Student: The target is WSC domain-containing protein 2-like from Haliotis, possibly just one domain of it: MSCCKTVSSCGFFFSKAGRCQCLKEYGGYEIWTANLKRISASYIGCYHDDFDRVLPHGIMQNVTDLTTETCMQHCHSINYIYFGTECTSQCFCGHVIKPGHAKVPDKECNMPCAGDSSLLCGGYFRTSIYKINT

The starting design is a 67-residue minibinder: MSEEFKKELEKTIKELIKKVDKTRDDPELQKRIYQIASALMLLYEQLVQGTVSAEEIIRYIEKVAKQ

Where do they meet?

Tutor: Every structure and outcome here is computed, and none is measured in a laboratory. Two binder helices lie against target loops and strands. On helix 1, E10, I13, K14 and I17 gather around the target's F51, while D21 forms a salt bridge with its R126. On helix 2, Y34 rests against the target's C87, Q90, Y124 and F125, and M41 against its F51, R53 and F125. Each design is compared with the incumbent, the best so far.

Student: What does R24E+Y34I do?

Tutor: The modelled interface deteriorates sharply, leaving no reliable placement for the binder. Loop residue R24 sits near the target's R126, so reversing its charge might relieve repulsion. But isoleucine at 34 gives up tyrosine's ring and its hydrogen bond to the target's Q90. That loss is a plausible cause, though the changes are not separated.

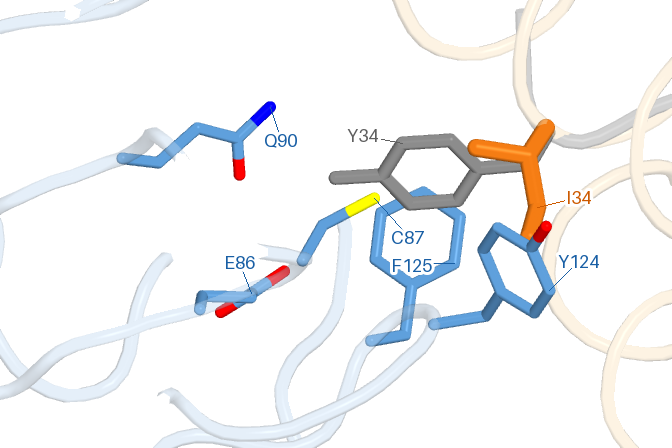
Y34I laid onto the earlier pose near C87, Q90, Y124 and F125, with the old side chain gray, the new one orange and target residues blue. Dashes in these pictures mark polar contacts in a single prediction; the description keeps to bonds found in a majority of the models.

Student: And V20P?

Tutor: It comes out far behind in the prediction, with no convincing pose. V20, in helix 1, touches the target's F125. Proline lacks the backbone NH that a helix needs for hydrogen bonding, so it probably distorts this segment.

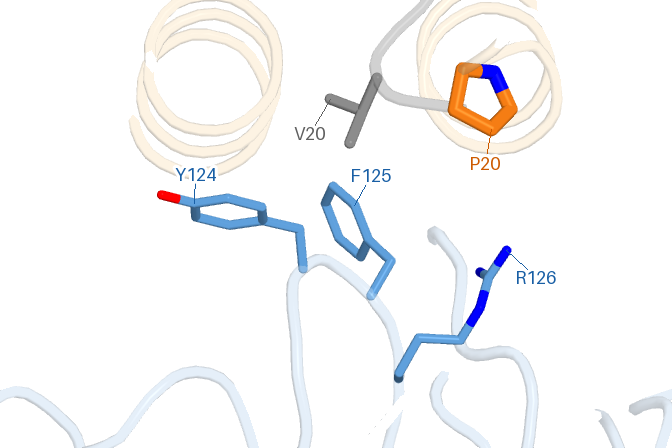
V20P laid onto the earlier pose beside the target's Y124, F125 and R126.

Student: What about E45D?

Tutor: It is predicted to destabilize the complex. E45, in helix 2, has no consistent partner, whereas aspartate meets the target's I59 and forms a salt bridge with R53. However, the binder shifts: I17 leaves the target's D50 and F51, and V20 leaves F125. Those losses may outweigh the gains here.

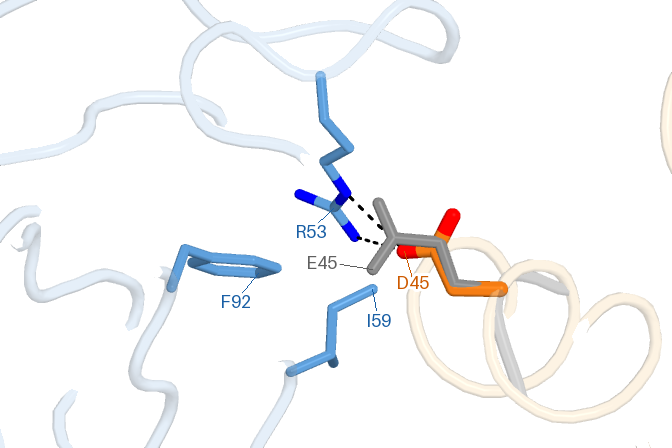
E45D near the target's R53, I59 and F92, with the old binder laid onto the new pose.

Student: How does Q30E+Y44E fare?

Tutor: Far behind in the prediction, and the binder finds no dependable position. In helix 2, Q30 lies against the target's Y124 and Y44 against its F51. Both changes put a negative charge beside an aromatic ring, and one removes a large ring too. Either could be responsible.

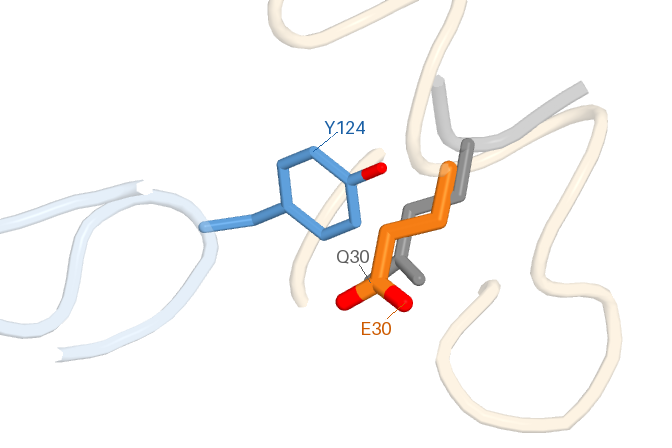
Q30E beside the target's Y124.

Student: What happens with Y34H+S38V?

Tutor: The modelled interface improves, making this the incumbent. Histidine keeps a ring against the target's C87, Y124 and F125, though the hydrogen bond to Q90 goes. One turn along, S38 only grazes Q90, and valine lightly brushes Q61, Q90 and F125. The binder's V20 gains the target's Y124 as K31 loses it. A smaller ring with a greasier neighbor may fit better, but neither change can claim the credit alone.

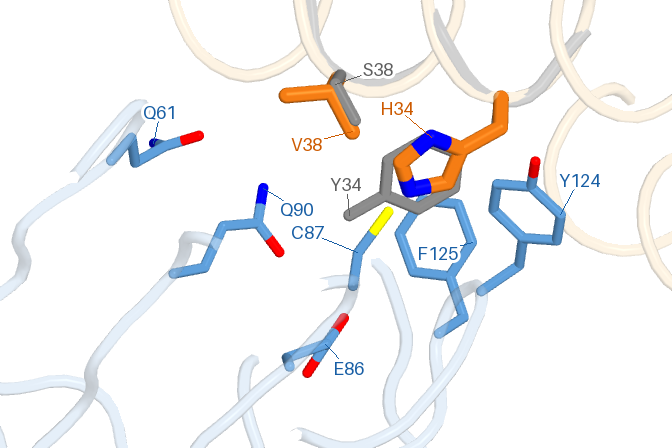
Y34H+S38V among the target's Q61, C87, Q90, Y124 and F125.

Student: With those carried forward, what does K14W+V64A do?

Tutor: It is predicted to destabilize the complex. K14 lies along the target's F51, but tryptophan meets F125 instead, and the binder moves, taking I17 off D50 and F51. Position 64, in helix 3, has no regular target contact either way, although alanine could weaken the binder's own packing.

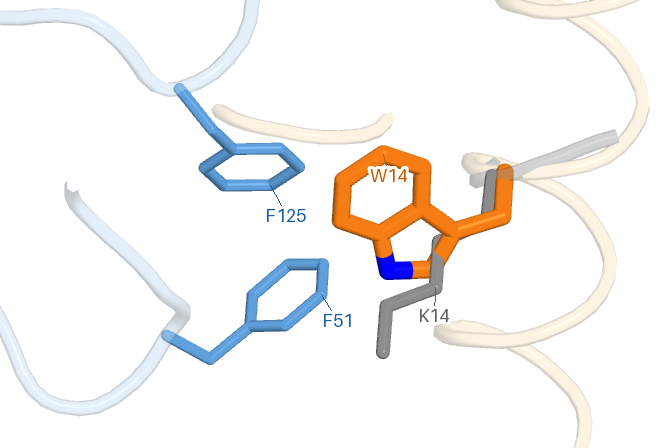
K14W near the target's F51 and F125, with the old binder laid onto the new pose.

Student: And A39N+L42Y?

Tutor: That design comes out behind in the prediction. Neither helix 2 position has a lasting contact beforehand. Asparagine now skims the target's N62 and tyrosine reaches Q61, but the pose shifts, separating I17 from F51 and V20 from F125. The new contacts may not repay those losses.

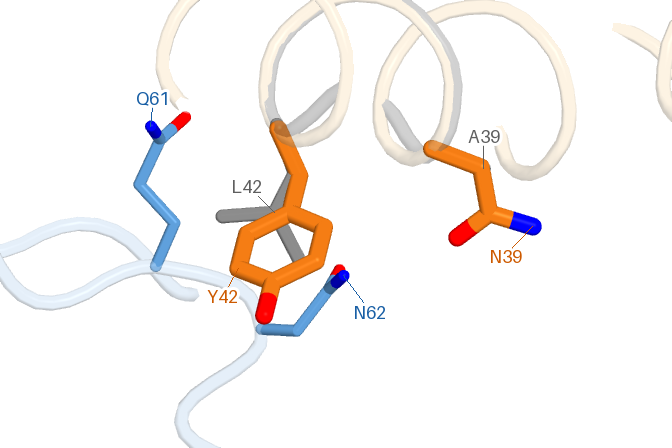
A39N+L42Y near the target's Q61 and N62, with the old binder laid onto the new pose.

Student: What about E10K+M41Q?

Tutor: The modelled interface deteriorates. Position 10 still touches the target's F51. Glutamine at 41 hydrogen-bonds to the F51 backbone but loses methionine's contacts with R53 and F125. A flexible, nonpolar chain probably fills that space better, though the charge reversal at 10 may also matter.

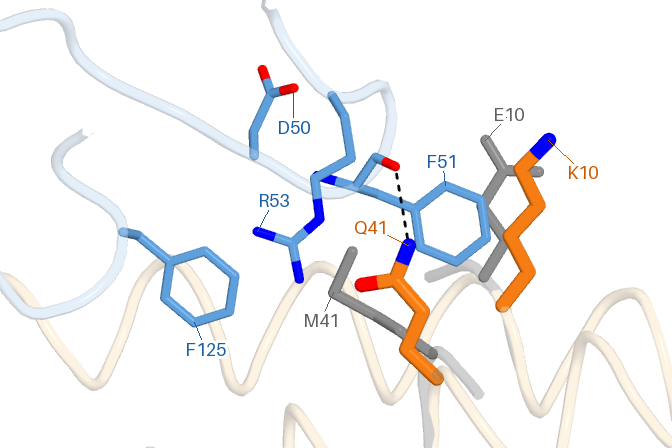
E10K+M41Q with the target's D50, F51, R53 and F125.

Student: What does H34V do by itself?

Tutor: It comes out far behind, and the prediction cannot settle on a pose. Histidine spans the target's C87, Y124 and F125. Valine is short and branched, so, like the earlier isoleucine, it probably cannot replace a flat ring against these aromatic residues.

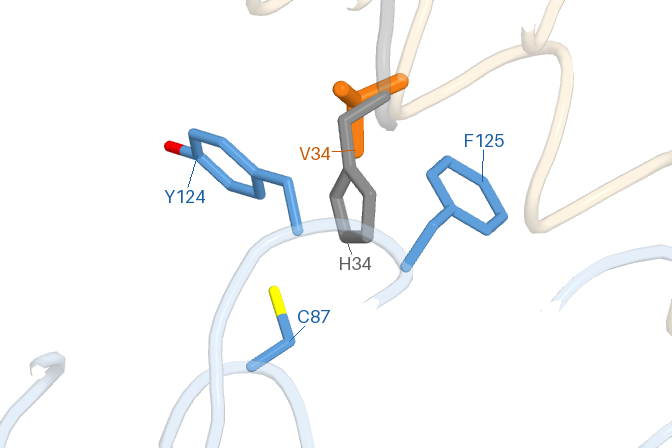
H34V by the target's C87, Y124 and F125.

Student: How about K19L+E45D?

Tutor: The pair is predicted to stabilize the complex and becomes the incumbent. Position 19, in helix 1, stays clear of the target, while D45 again meets I59 and forms a salt bridge with R53. The binder shifts, giving up I17's contacts with D50 and F51 and V20's with F125. In exchange, I17 meets the target's Y124, H34 hydrogen-bonds to it, and V38 settles against C87.

Student: Why does E45D come out differently this time?

Tutor: H34 and V38 are now present and may suit the shifted pose. L19 could also help by favoring the helix, and this comparison cannot separate those explanations.

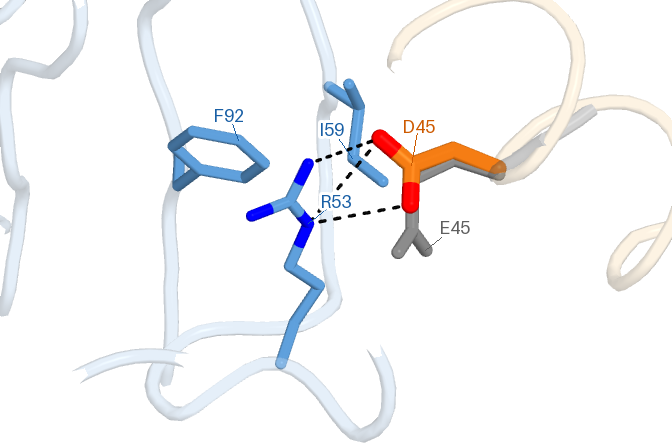
E45D near the target's R53, I59 and F92, with the old binder laid onto the new pose.

Student: From there, what does H34Y+D45E do?

Tutor: The modelled interface deteriorates greatly. Both changes restore starting residues, and the binder slides again. Tyrosine hydrogen-bonds to the target's E86 and Q90 in place of histidine's bond to Y124, while glutamate loses R53 and I59. The binder's V38 and M41 also leave C87. Regaining some starting contacts apparently does not compensate.

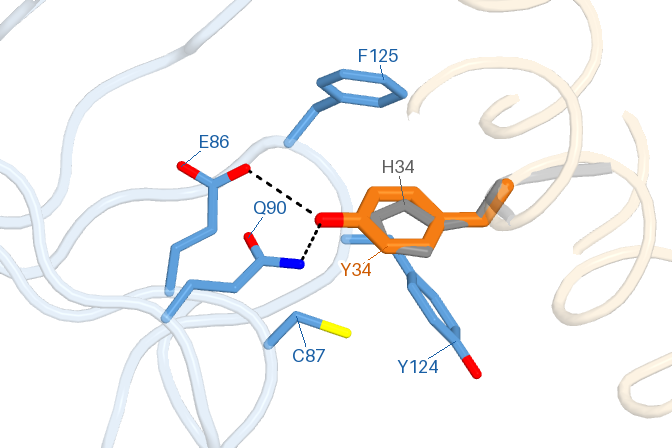
H34Y near the target's E86, C87, Q90, Y124 and F125, with the old binder laid onto the new pose.

Student: And D45S?

Tutor: It falls far behind in the prediction. Serine still hydrogen-bonds to the target's R53, but the salt bridge and the I59 contact disappear, and helix 1 loses some contact with F51 and Y124. A small neutral group seems a poor substitute for aspartate here.

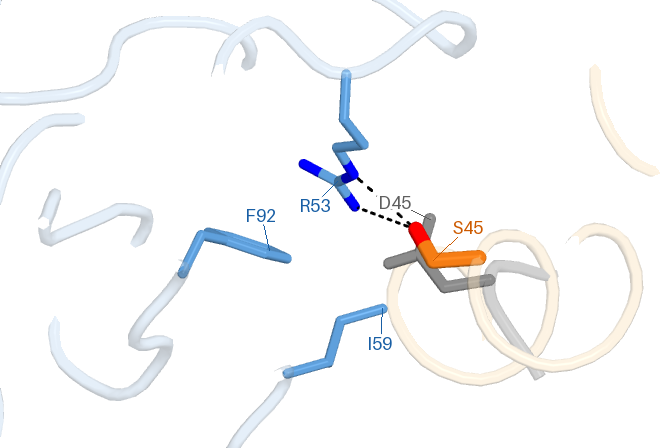
D45S beside the target's R53, I59 and F92.

Student: What about D45E+V64I?

Tutor: It is predicted to destabilize the complex considerably. Glutamate keeps the charge, yet loses the target's R53 and only brushes I59. The pose moves and V38 comes off C87. Position 64 remains away from the target, so suspicion falls on the longer acid, without proof.

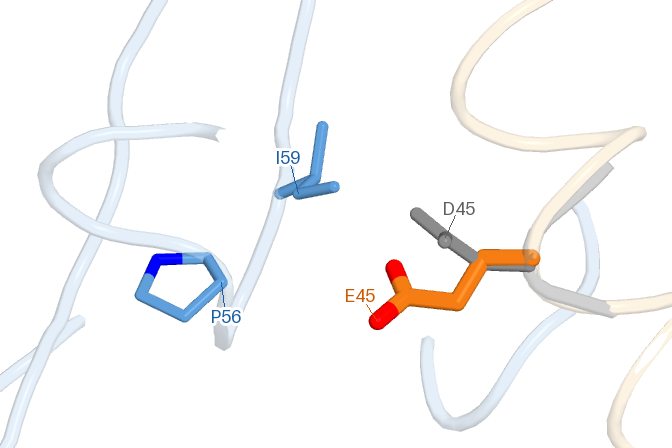
D45E near the target's P56 and I59, with the old binder laid onto the new pose.

Student: How does I17P fare?

Tutor: The modelled interface deteriorates badly. I17 lies against the target's Y124 and F125, and proline retains only Y124. Despite new contacts elsewhere, V20 loses Y124 and V38 loses C87 and Q90. As at position 20, proline probably disturbs helix 1.

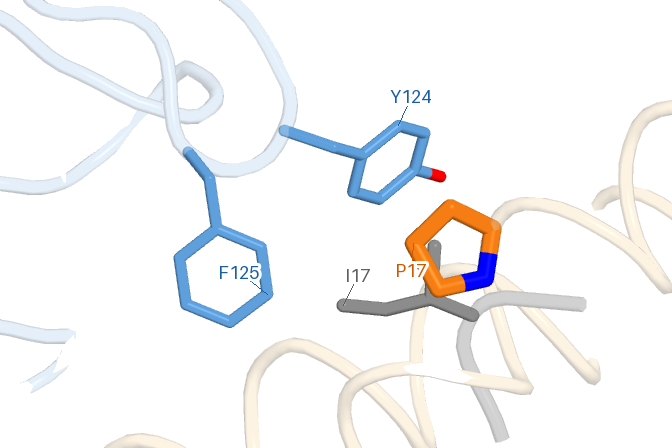
I17P beside the target's Y124 and F125.

Student: And E10M+V38A?

Tutor: It ends up far behind in the prediction. Methionine touches the target's F51, as glutamate does. Alanine at 38 makes a backbone hydrogen bond to Q90 but gives up valine's snug contact with C87 and Q90. The lost nonpolar bulk is the likelier cause, though it is not isolated.

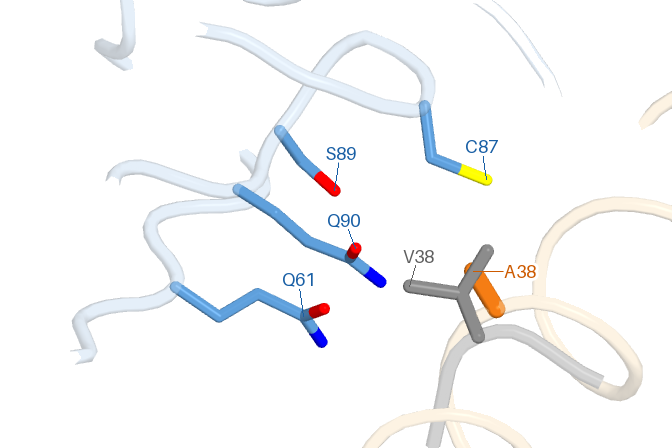
V38A near the target's Q61, C87, S89 and Q90.

Student: What does L42Y do by itself?

Tutor: The modelled interface improves, and this becomes the incumbent. Leucine touches only the target's Q61, whereas tyrosine spreads across I59, M60 and Q61 with no contacts lost elsewhere. Its broad ring probably covers this stretch more fully. The earlier design with Y42 also carries N39 and lacks L19 and D45, so context may explain the difference.

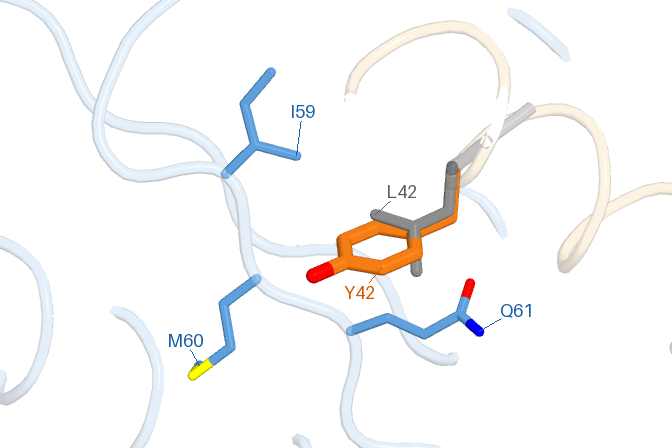
L42Y against the target's I59, M60 and Q61.

Student: With Y42 kept, what about H34R+Y42M?

Tutor: The modelled interface deteriorates so much that no trustworthy pose remains. Two rings go at once: H34, which hydrogen-bonds to the target's Y124, and Y42, which covers I59 through Q61. Long, flexible replacements may hold these surfaces poorly, but the blame cannot be divided.

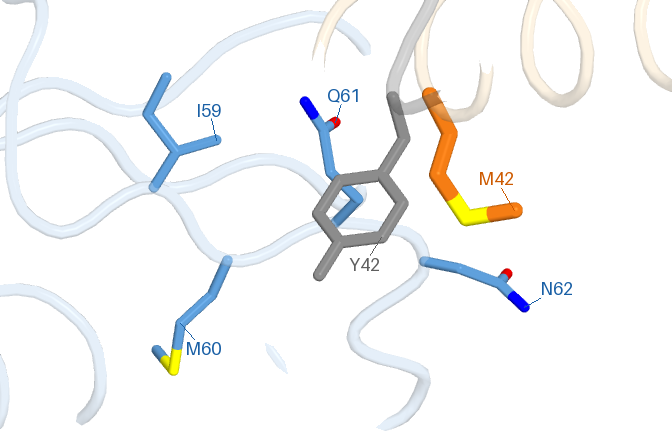
Y42M near the target's I59, M60, Q61 and N62.

Student: What happens with D45M?

Tutor: It comes out behind in the prediction. Methionine keeps contact with the target's R53 and I59 and adds F92, but cannot form the salt bridge, and V38 loses Q90. The nonpolar contact may partly offset the missing charge, which would explain a milder setback than with serine.

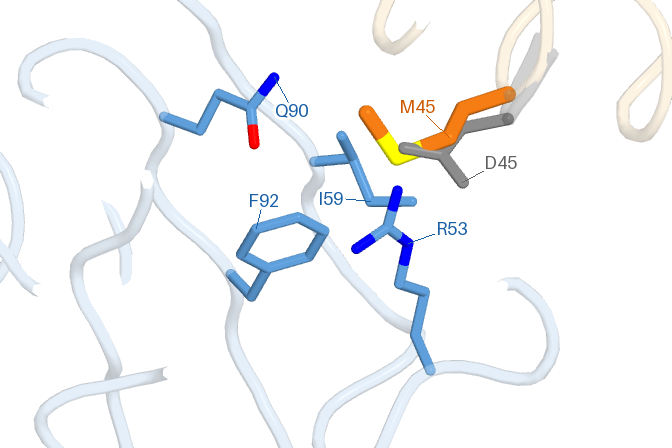
D45M among the target's R53, I59, Q90 and F92.

Student: And D45E alone?

Tutor: It is predicted to destabilize the complex substantially. Glutamate retains both the R53 salt bridge and the I59 contact, so the contacts do not explain the result. Its extra methylene may impose a less comfortable geometry.

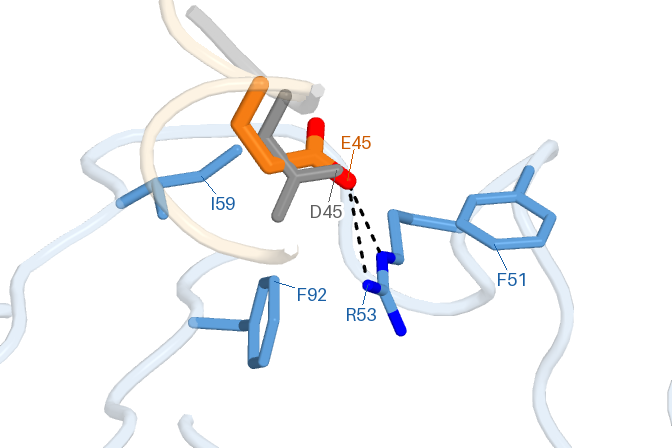
D45E with the target's F51, R53, I59 and F92.

Student: Which design is best overall?

Tutor: The one carrying K19L+Y34H+S38V+L42Y+E45D, which comes out far ahead of the start with a confidently predicted interface: MSEEFKKELEKTIKELIKLVDKTRDDPELQKRIHQIAVALMYLYDQLVQGTVSAEEIIRYIEKVAKQ

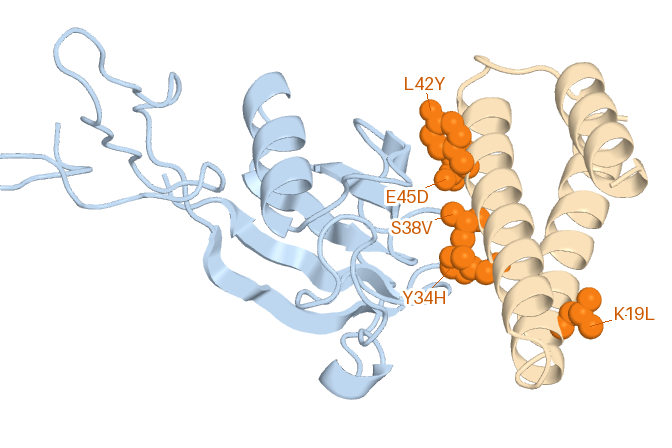
The whole final complex, with the target pale blue, the binder pale orange and the side chains that differ from the start as orange spheres.

Student: So what does this target want from a binder?

Tutor: The predictions favor an unbroken helix 1, with nonpolar I17 and V20 against the target's Y124 and F125 region, and E10, I13 and helix 2's Y44 around its F51. Along helix 2, they favor a ring at 34, where histidine can hydrogen-bond to the target's Y124, and nonpolar V38 and M41 against its C87, although the evidence for those two comes from paired changes. Tyrosine at 42 covers the target's I59 through Q61, and a short acid at 45 pairs with its R53. Both come out ahead only in some backgrounds, so they are best kept with the other changes.

The predictions argue against proline in helix 1, losing the ring at 34, and replacing D45 in this pose, even with glutamate. More tentatively, they disfavor shrinking V38, making 41 polar, or placing acids at 30 and 44.